# Side-chain swaps in an antibody Fv against ThiS

The target is thiamine biosynthesis protein ThiS from Alcaligenaceae.

Target sequence: MSTLHISVNGTEHNIASGTTLAQLIAHLQSTAGQADDPAAVATAVNEVFIPRPKRGDTVLSEGDQVFTFSPITGG

Starting Fv, numbered sequentially along each chain: VH: QVQLVQSGAEVKKPGASVKVSCKASGYTFTDYWTHWVRQAPGQGLEWMGYINPENGYTKYNEKFKGKATMTSDTSASTAYMELSSLRSDDTAVYYCARFDDGDGPTLGYWGQGTTVTVSS VL: DIVMTQSPSTLSASVGDRVTITCKASQSIDDLLAWYQQKPGKAPKLLISDANTLQSGVPSRFSGSGSGTEFTLTISSLQPDDFATYFCQQALMLRATFGQGTKLEIK

The predicted pose of the binder on its target:
């Protein structure tokens, strides 16, 4: 079983190999008690902005740094 | 209404330091990163770095590592940038800024700017 | 780093003129380009995002176009309020990289 070590806003996360950015964002919103609203957040991986339509094609890799620009707030 | 209000103009001698403040209002300060942008007299805009006020994470333009130190005080909704070992070529207007509310990393909200003048 | 190059550096024009400012990126940035207006002593104001999307309150005489590496800002009928310096910015990387600016002066 392969896991990846990535960061989200400077905090380490352990995720399954093959996880996409879209899946990560949906998980973070669910964990924060937020509605599943991809438009409520903007994202970057390794300092590169990733538009919403491209998140499903963005597979995360070991050591990736994920940033969000809009708050993921608790509900 | 989102506002970024910066501290007043400073006149410094070479070798001194200065700390510029940027007080945020009209939004939850810890929800948005604060950027710093420099503009030397008659020159363009130069990105200096950003800070995440929720956890203190910073990223600097390599040119300003060792020159600038960005911090924040979440209880005061205020970001700070300290410039050390000032030289005459540090004379500039320094802006704080925040990403626009839309998608993408565009700077939609700006402070009024703080003029720092370094002269002997 | 992505280098943004604007032309011209200075543009003299009269009220009513149609003006065009060009911005070139050193690599493709898709449509991820912003335009800012800055008046003397004031902070920059965001005019256009995503190459061609006008921000709220920006007059319709402003328009943007382009994708990839070449972009233009057009003012269809110049007004007195439009004399300012204009900057482009690549919005692909989180670090903001600006063009050197185009100063639009009254002729």
């Amino acid at each position: 079983m392969s896991t990846l070590h990535i960061s989200v806003n400077g905090t380490e996360h352990n995720i399954a190999s093959g996880t996409t950015l879209a899946q990560l964002i949906a998980h973070l919103q669910s964990t924060a008690g937020q509605a599943d609203d991809p438009a409520a957040v903007a994202t970057a991986v390794n300092e590169v902005f990733i538009p919403r339509p491209k998140r499903g094609d963005t597979v995360l890799s070991e050591g990736d740094q994920v940033f969000t620009f809009s708050p993921i707030t608790g509900g | 209404q989102v506002q970024l209000v910066q501290s007043g103009a400073e006149v410094k001698k070479p070798g001194a330091s200065v700390k510029v403040s940027c007080k945020a209002s009209g939004y939850t300060f810890t929800d948005y990163w604060t950027h710093w942008v420099r503009q030397a007299p008659g020159q363009g805009l130069e990105w200096m770095g950003y800070i995440n006020p929720e956890n203190g994470y910073t990223k600097y333009n390599e040119k300003f590592k060792g020159k600038a130190t960005m911090t924040s005080d979440t209880s005061a909704s205020t970001a700070y940038m300290e410039l050390s070992s000032l030289r005459s070529d540090d004379t500039a207007v320094y802006y704080c800024a925040r990403f626009d509310d839309g998608d993408g990393p565009t700077l939609g909200y700006w402070g009024q700017g703080t003029t720092v003048t370094v002269s002997s | 780093d992505i280098v943004m190059t604007q032309s011209p550096s200075t543009l003299s024009a009269s009220v009513g003129d149609r003006v065009t400012i060009t911005c070139k990126a050193s690599q493709s940035i898709d449509d991820l380009l912003a335009w800012y207006q800055q008046k003397p002593g004031k902070a920059p104001k965001l005019l256009i995002s995503d190459a061609n999307t006008l921000q709220s309150g920006v007059p319709s005489r402003f328009s943007g176009s382009g994708s990839g590496t070449e972009f233009t800002l057009t003012i269809s009928s110049l007004q007195p309020d439009d004399f300012a310096t204009y900057f482009c910015q690549q919005a692909l990387m989180l670090r903001a990289t600006f063009g050197q600016g185009t100063k639009l002066e009254i002729k």

Every structure here is predicted, and the effect of each swap is inferred from the modelled interface rather than measured.

## Heavy W33->R

The heavy W33->R mutant ranks lower than the starting Fv, which remains the working design. In CDR-H1, the tryptophan rests against target F67. Arginine lies against target F69 instead, and light M93 loses its contact with target E47. A flexible, charged side chain is probably a poor substitute for a broad ring beside these phenylalanines.

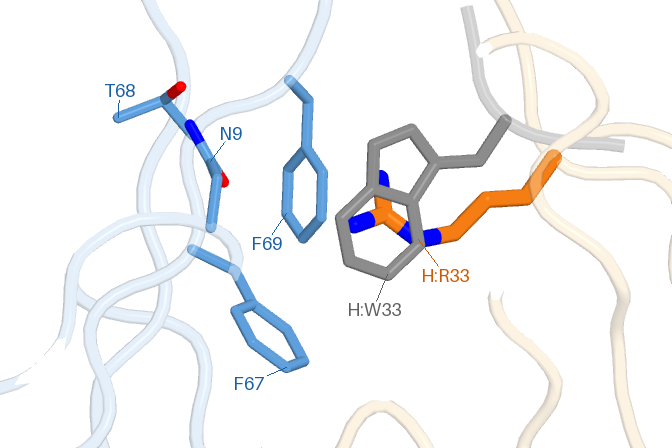
Heavy W33->R near target F67 and F69, with the old side chain in gray, the new one in orange and target residues in blue. In every panel, a dashed line is a polar contact in that particular model; a bond that most other predictions lack is treated as absent in the text.

## Heavy D103->E / heavy P105->M

Swapping heavy D103->E / heavy P105->M in CDR-H3 leaves the rank about the same, and the pair is not kept. The aspartate sits against target F49 and R52 and forms a salt bridge with the arginine, whereas the longer glutamate only grazes target P51 and R52. Methionine trades the proline's contact with target F49 for one with target F69. The new hydrophobic contact may offset the losses, or neither swap may matter much.

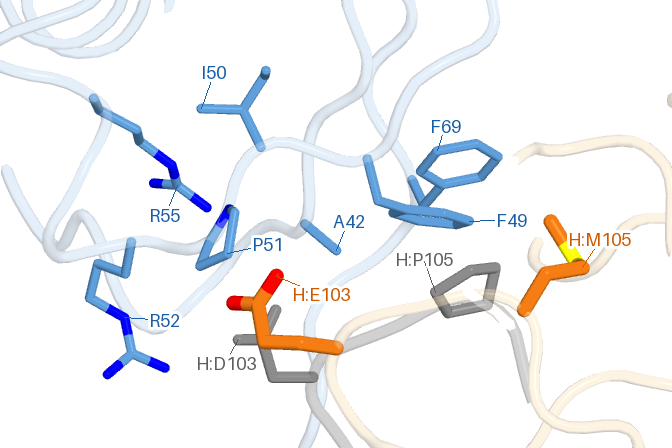
Heavy D103->E / heavy P105->M with target F49, P51, R52 and F69.

## Heavy W33->L / heavy K59->Y

With heavy W33->L / heavy K59->Y, the Fv ranks far lower. The swaps remove the ring that meets target F67 and a CDR-H2 lysine at the fringe of target E47. The mutant cannot be placed reliably on the target, so its new contacts are unknown. Leucine may cover too little of the aromatic patch, but the tyrosine could also be responsible.

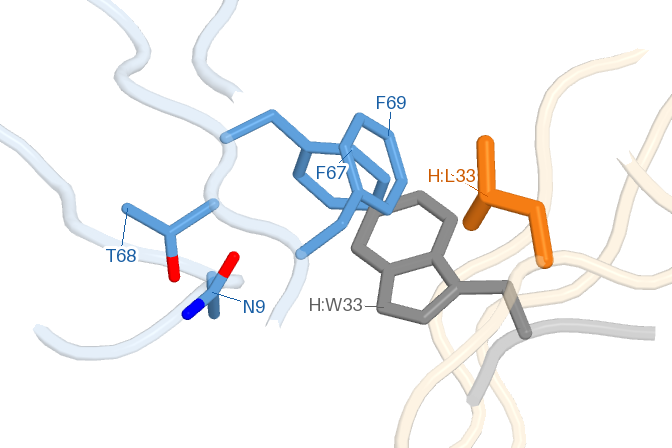
Heavy W33->L beside target N9, F67 and F69.

## Heavy W33->V / light L94->Y

Heavy W33->V / light L94->Y also ranks far lower. In the working design, light L94 of CDR-L3 nestles against target A44, E47 and F69, and its backbone hydrogen-bonds to that of target E47. No dependable arrangement emerges for the mutant. Tyrosine might crowd this site, while valine offers target F67 much less surface than tryptophan does.

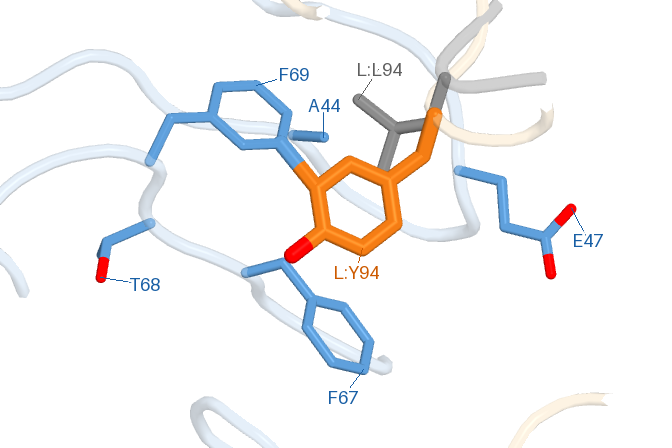
Light L94->Y among target A44, E47, F67 and F69.

## Light M93->E

The rank is essentially unchanged by light M93->E, so methionine stays. This CDR-L3 residue lies along target E47 and V48, while glutamate only brushes target E47. Losing that packing and adding a negative charge near an acidic residue costs little, which suggests that this side chain is peripheral.

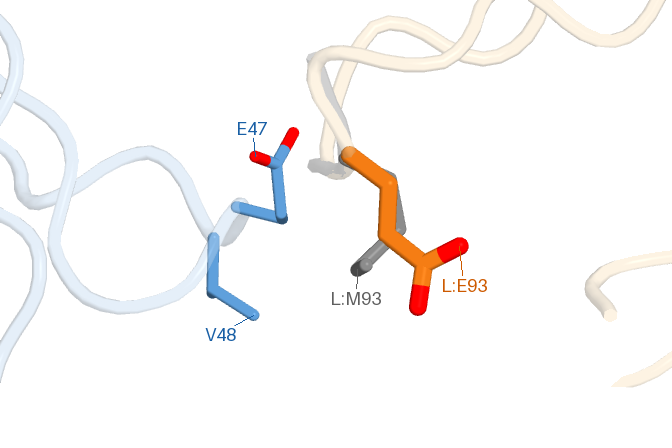
Light M93->E next to target E47 and V48.

## Heavy K59->H / light L32->P

The mutant carrying heavy K59->H / light L32->P ranks lower. Beforehand, light L32 in CDR-L1 leans on target F49, and heavy K59 just reaches target E47. Afterwards, the complex is too uncertain to read. Proline could distort the loop, and histidine gives up most of the positive charge near the target's glutamate, but these effects cannot be separated.

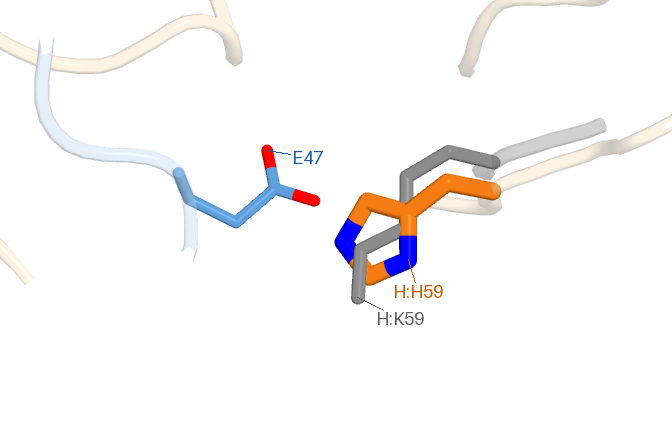
Heavy K59->H near target E47.

## Heavy Y32->H / heavy D100->A

Heavy Y32->H / heavy D100->A ranks higher and becomes the working design. In CDR-H1, histidine contacts target S70, where tyrosine contacted target P71. Heavy position 100, in CDR-H3, has no consistent target contact with either side chain, and heavy D103 loses its salt bridge to target R52.

The contacts do not readily explain the gain. A smaller polar ring may suit the target loop, or removing a charge may help CDR-H3 settle.

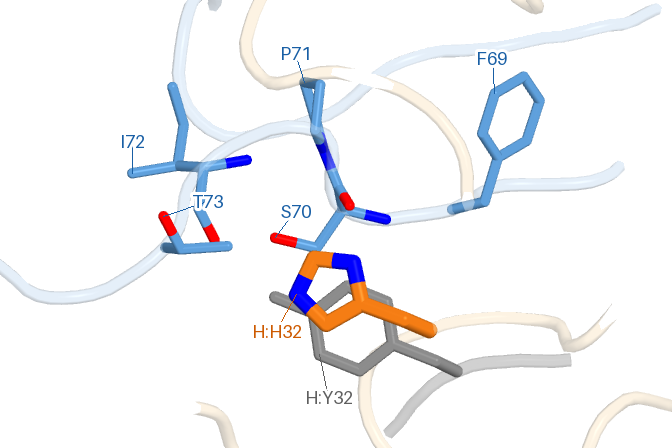
Heavy Y32->H alongside target S70, P71 and I72.

## Heavy F99->L / light L94->R

Against this new working design, heavy F99->L / light L94->R ranks lower. Leucine in CDR-H3 still touches target F69. Arginine keeps the contacts of light L94 and adds packing with target F67, a hydrogen bond to the target N46 backbone and a salt bridge to target E47. Heavy K59 also pairs with that glutamate, but heavy Y50 loses its hydrogen bond to it, and heavy D103 leaves target F49.

Extra contacts need not help. Burying a charge may cost more than they return, and losing the aromatic ring may contribute too.

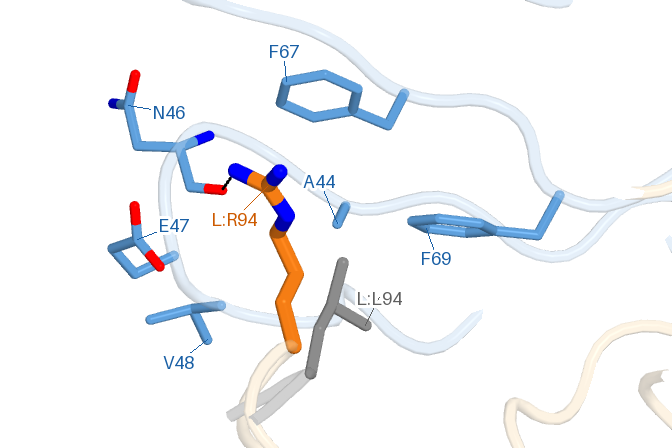
Light L94->R with target A44, N46, E47, F67 and F69.

## Light M93->R

Light M93->R ranks about level with the working design and is not adopted. Arginine gives up the methionine's packing against target E47 and V48 and merely skims the glutamate. Since both charges are tolerated here, the position appears to contribute little to predicted binding.

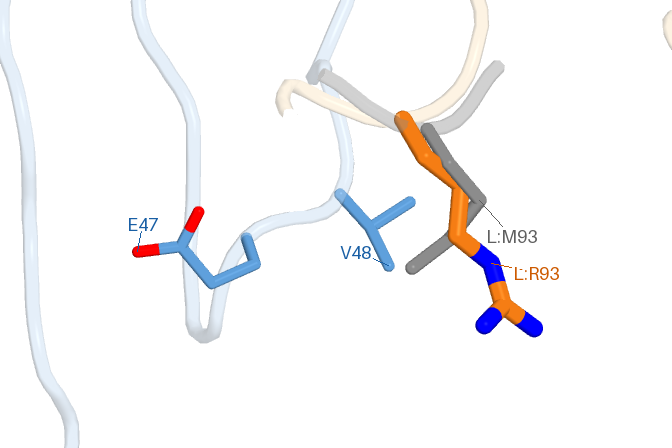
Light M93->R beside target E47 and V48.

## Light A91->L / light L94->N

A far lower rank follows light A91->L / light L94->N, both in CDR-L3. The alanine makes glancing contact with target F49, and light L94 fills the space by target A44 and F69. With no trustworthy placement for the mutant, explanations are tentative. Asparagine may be too polar for that space, or leucine too large to replace the alanine.

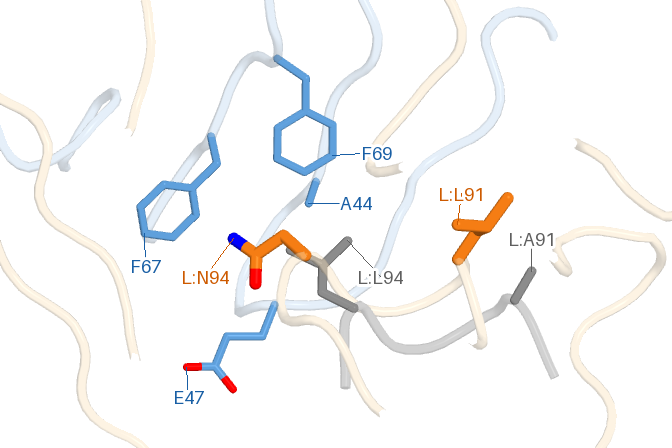
Light A91->L / light L94->N with target A44, E47, F67 and F69.

## Heavy Y50->H / heavy P105->Y

Combining heavy Y50->H / heavy P105->Y gives a mutant that ranks far lower. Heavy Y50 in CDR-H2 normally hydrogen-bonds to target E47, and heavy P105 sits against target F49. How the mutant docks is unresolved. The shorter histidine may fail to reach the glutamate, while tyrosine adds bulk and removes the proline's constraint on CDR-H3.

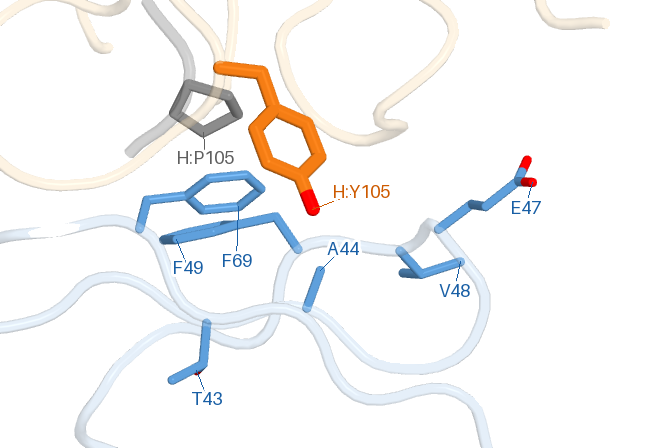
Heavy P105->Y near target A44, F49 and F69.

## Heavy H32->Y / heavy P105->M

The heavy H32->Y / heavy P105->M mutant ranks lower. Where histidine touches target S70, the restored tyrosine contacts both S70 and I72 of the target and hydrogen-bonds to their backbone. Methionine keeps the contact with target F49 and extends to target F69. Meanwhile, target E47 exchanges its hydrogen bond from heavy Y50 for a salt bridge with heavy K59. The same exchange accompanies heavy F99->L / light L94->R, hinting that the tyrosine's bond is worth preserving.

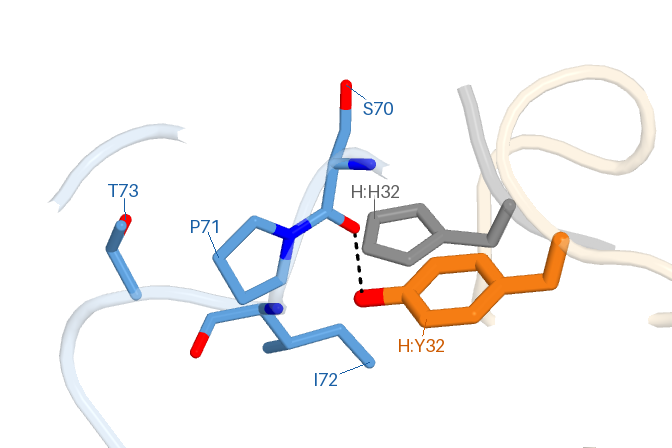
Heavy H32->Y against target S70, P71 and I72.

## Light L32->H / light R95->S

With light L32->H / light R95->S, the Fv ranks higher, and both swaps join the working design. Histidine keeps the leucine's contact with target F49 and also reaches target P51. In CDR-L3, serine lightly touches target E47, whereas arginine has no lasting target contact. Heavy D103 again packs against target R52 and recovers its salt bridge.

A flat ring may fit well against the target's phenylalanine and proline, and dropping a bulky charge may ease loop packing. Either swap could account for the gain.

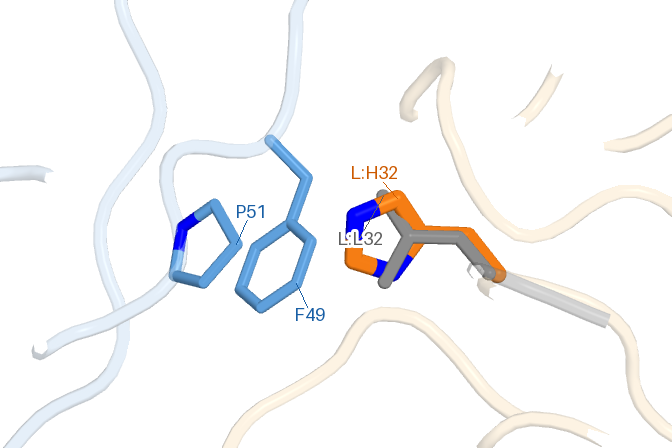
Light L32->H beside target F49 and P51.

## Heavy F99->Y

Heavy F99->Y ranks higher and is carried forward. Both rings rest against target F69, so the contacts do not reveal why. Because this is a lone swap, however, the gain traces to the added hydroxyl. It may suit a partly polar environment or steady CDR-H3 while preserving the aromatic packing.

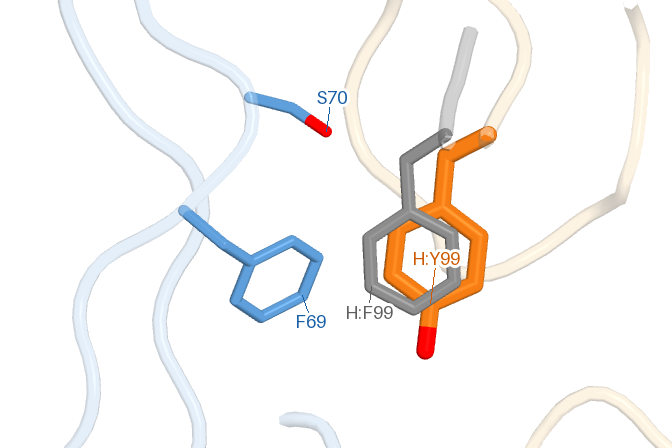
Heavy F99->Y next to target F69 and S70.

## Heavy W33->Y / heavy Y50->M

The pair heavy W33->Y / heavy Y50->M ranks far lower. In the working design, the tryptophan now spans target F67 and F69. Its replacement contacts target N9, F69 and P71 and hydrogen-bonds to the asparagine. Methionine meets target F67 but cannot supply the hydrogen bond to target E47, which pairs with heavy K59 instead.

Heavy Y57 also picks up target N9 and G10, and heavy H32 leaves target S70. Such scattered changes suggest that the Fv shifts into a less favorable position.

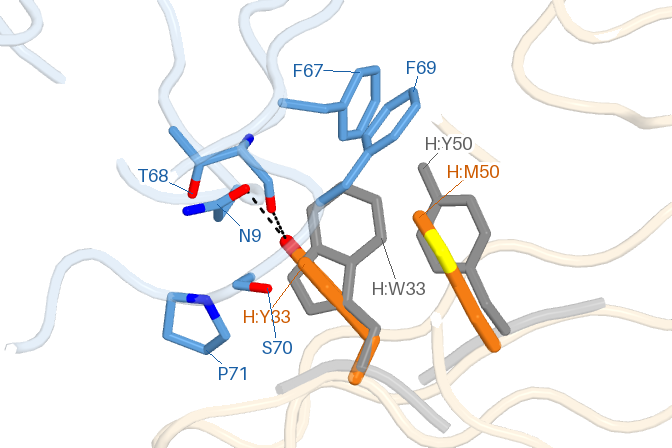
Heavy W33->Y / heavy Y50->M near target N9, F67, F69 and P71, with the old binder laid onto the new pose.

## Heavy P105->W / light H32->M

Introducing heavy P105->W / light H32->M sends the rank far lower. Tryptophan reaches beyond target F49 to target A44 and F69, while light L94 loses its contact with the latter. Methionine retains target F49 but misses target P51. The large ring may compete with light L94 for space, although losing the histidine could matter as well.

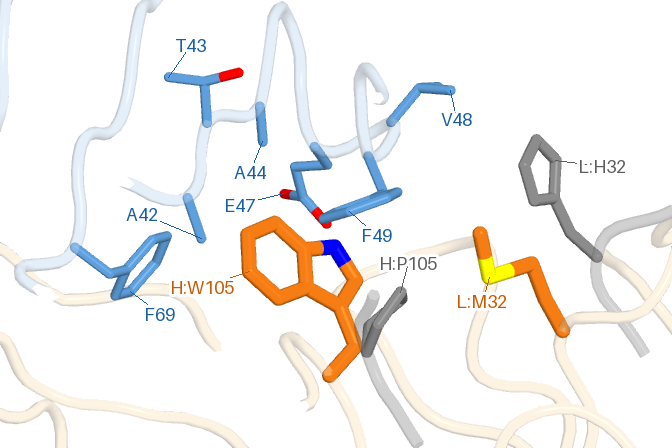
Heavy P105->W / light H32->M with target A44, F49 and F69.

## Heavy G104->I

On its own, heavy G104->I ranks far lower. This CDR-H3 glycine makes only faint contact with target A42, F49 and F69, and isoleucine just grazes target F49. Its neighbor, heavy D103, moves onto target A42, losing its packing with target F49 and R52 and its hydrogen bond to the arginine's backbone. Glycine probably permits a close-fitting turn that a branched side chain disrupts.

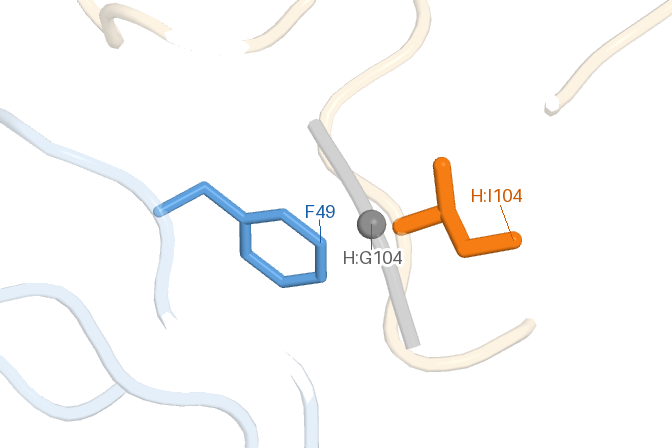
Heavy G104->I beside target F49.

## What ThiS wants from a binder

The best design carries heavy Y32->H / heavy F99->Y / heavy D100->A / light L32->H / light R95->S. It ranks far higher than the starting Fv, and its interface is predicted with confidence.

Final sequence: VH: QVQLVQSGAEVKKPGASVKVSCKASGYTFTDHWTHWVRQAPGQGLEWMGYINPENGYTKYNEKFKGKATMTSDTSASTAYMELSSLRSDDTAVYYCARYADGDGPTLGYWGQGTTVTVSS VL: DIVMTQSPSTLSASVGDRVTITCKASQSIDDHLAWYQQKPGKAPKLLISDANTLQSGVPSRFSGSGSGTEFTLTISSLQPDDFATYFCQQALMLSATFGQGTKLEIK

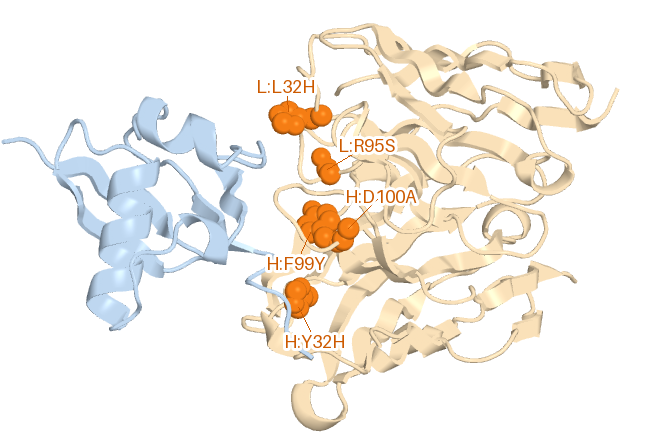
The whole final complex, with the target in pale blue, the binder in pale orange and side chains that differ from the start as orange spheres.

The predictions favor aromatic cover for target F67 and F69, supplied by heavy W33, heavy Y57 and heavy Y99. Around target F49, they favor a compact CDR-H3 with heavy G104 and heavy P105, joined by the ring of light H32. Light L94 provides a medium-sized hydrophobic side chain by target A44 and F69, while the backbones of light L92 and light L94 pair with those of target F49 and E47.

Polar partners complete the modelled interface: heavy Y50 offers a hydroxyl to target E47, and the acidic heavy D103 and light D30 meet target R52 and K54, respectively. Histidine at position 32 of each chain and small residues at heavy 100 and light 95 are favored, though only as parts of paired swaps. Light position 93 accepts either charge.

The clearest things to avoid are arginine at heavy 33 and a bulky, branched residue at heavy 104. Paired swaps also argue, less directly, against other replacements for heavy W33, large rings at heavy 105, and giving up heavy Y50 or light L94. Overall, the predictions favor modest changes that preserve this arrangement over larger ones that add contacts by displacing their neighbors.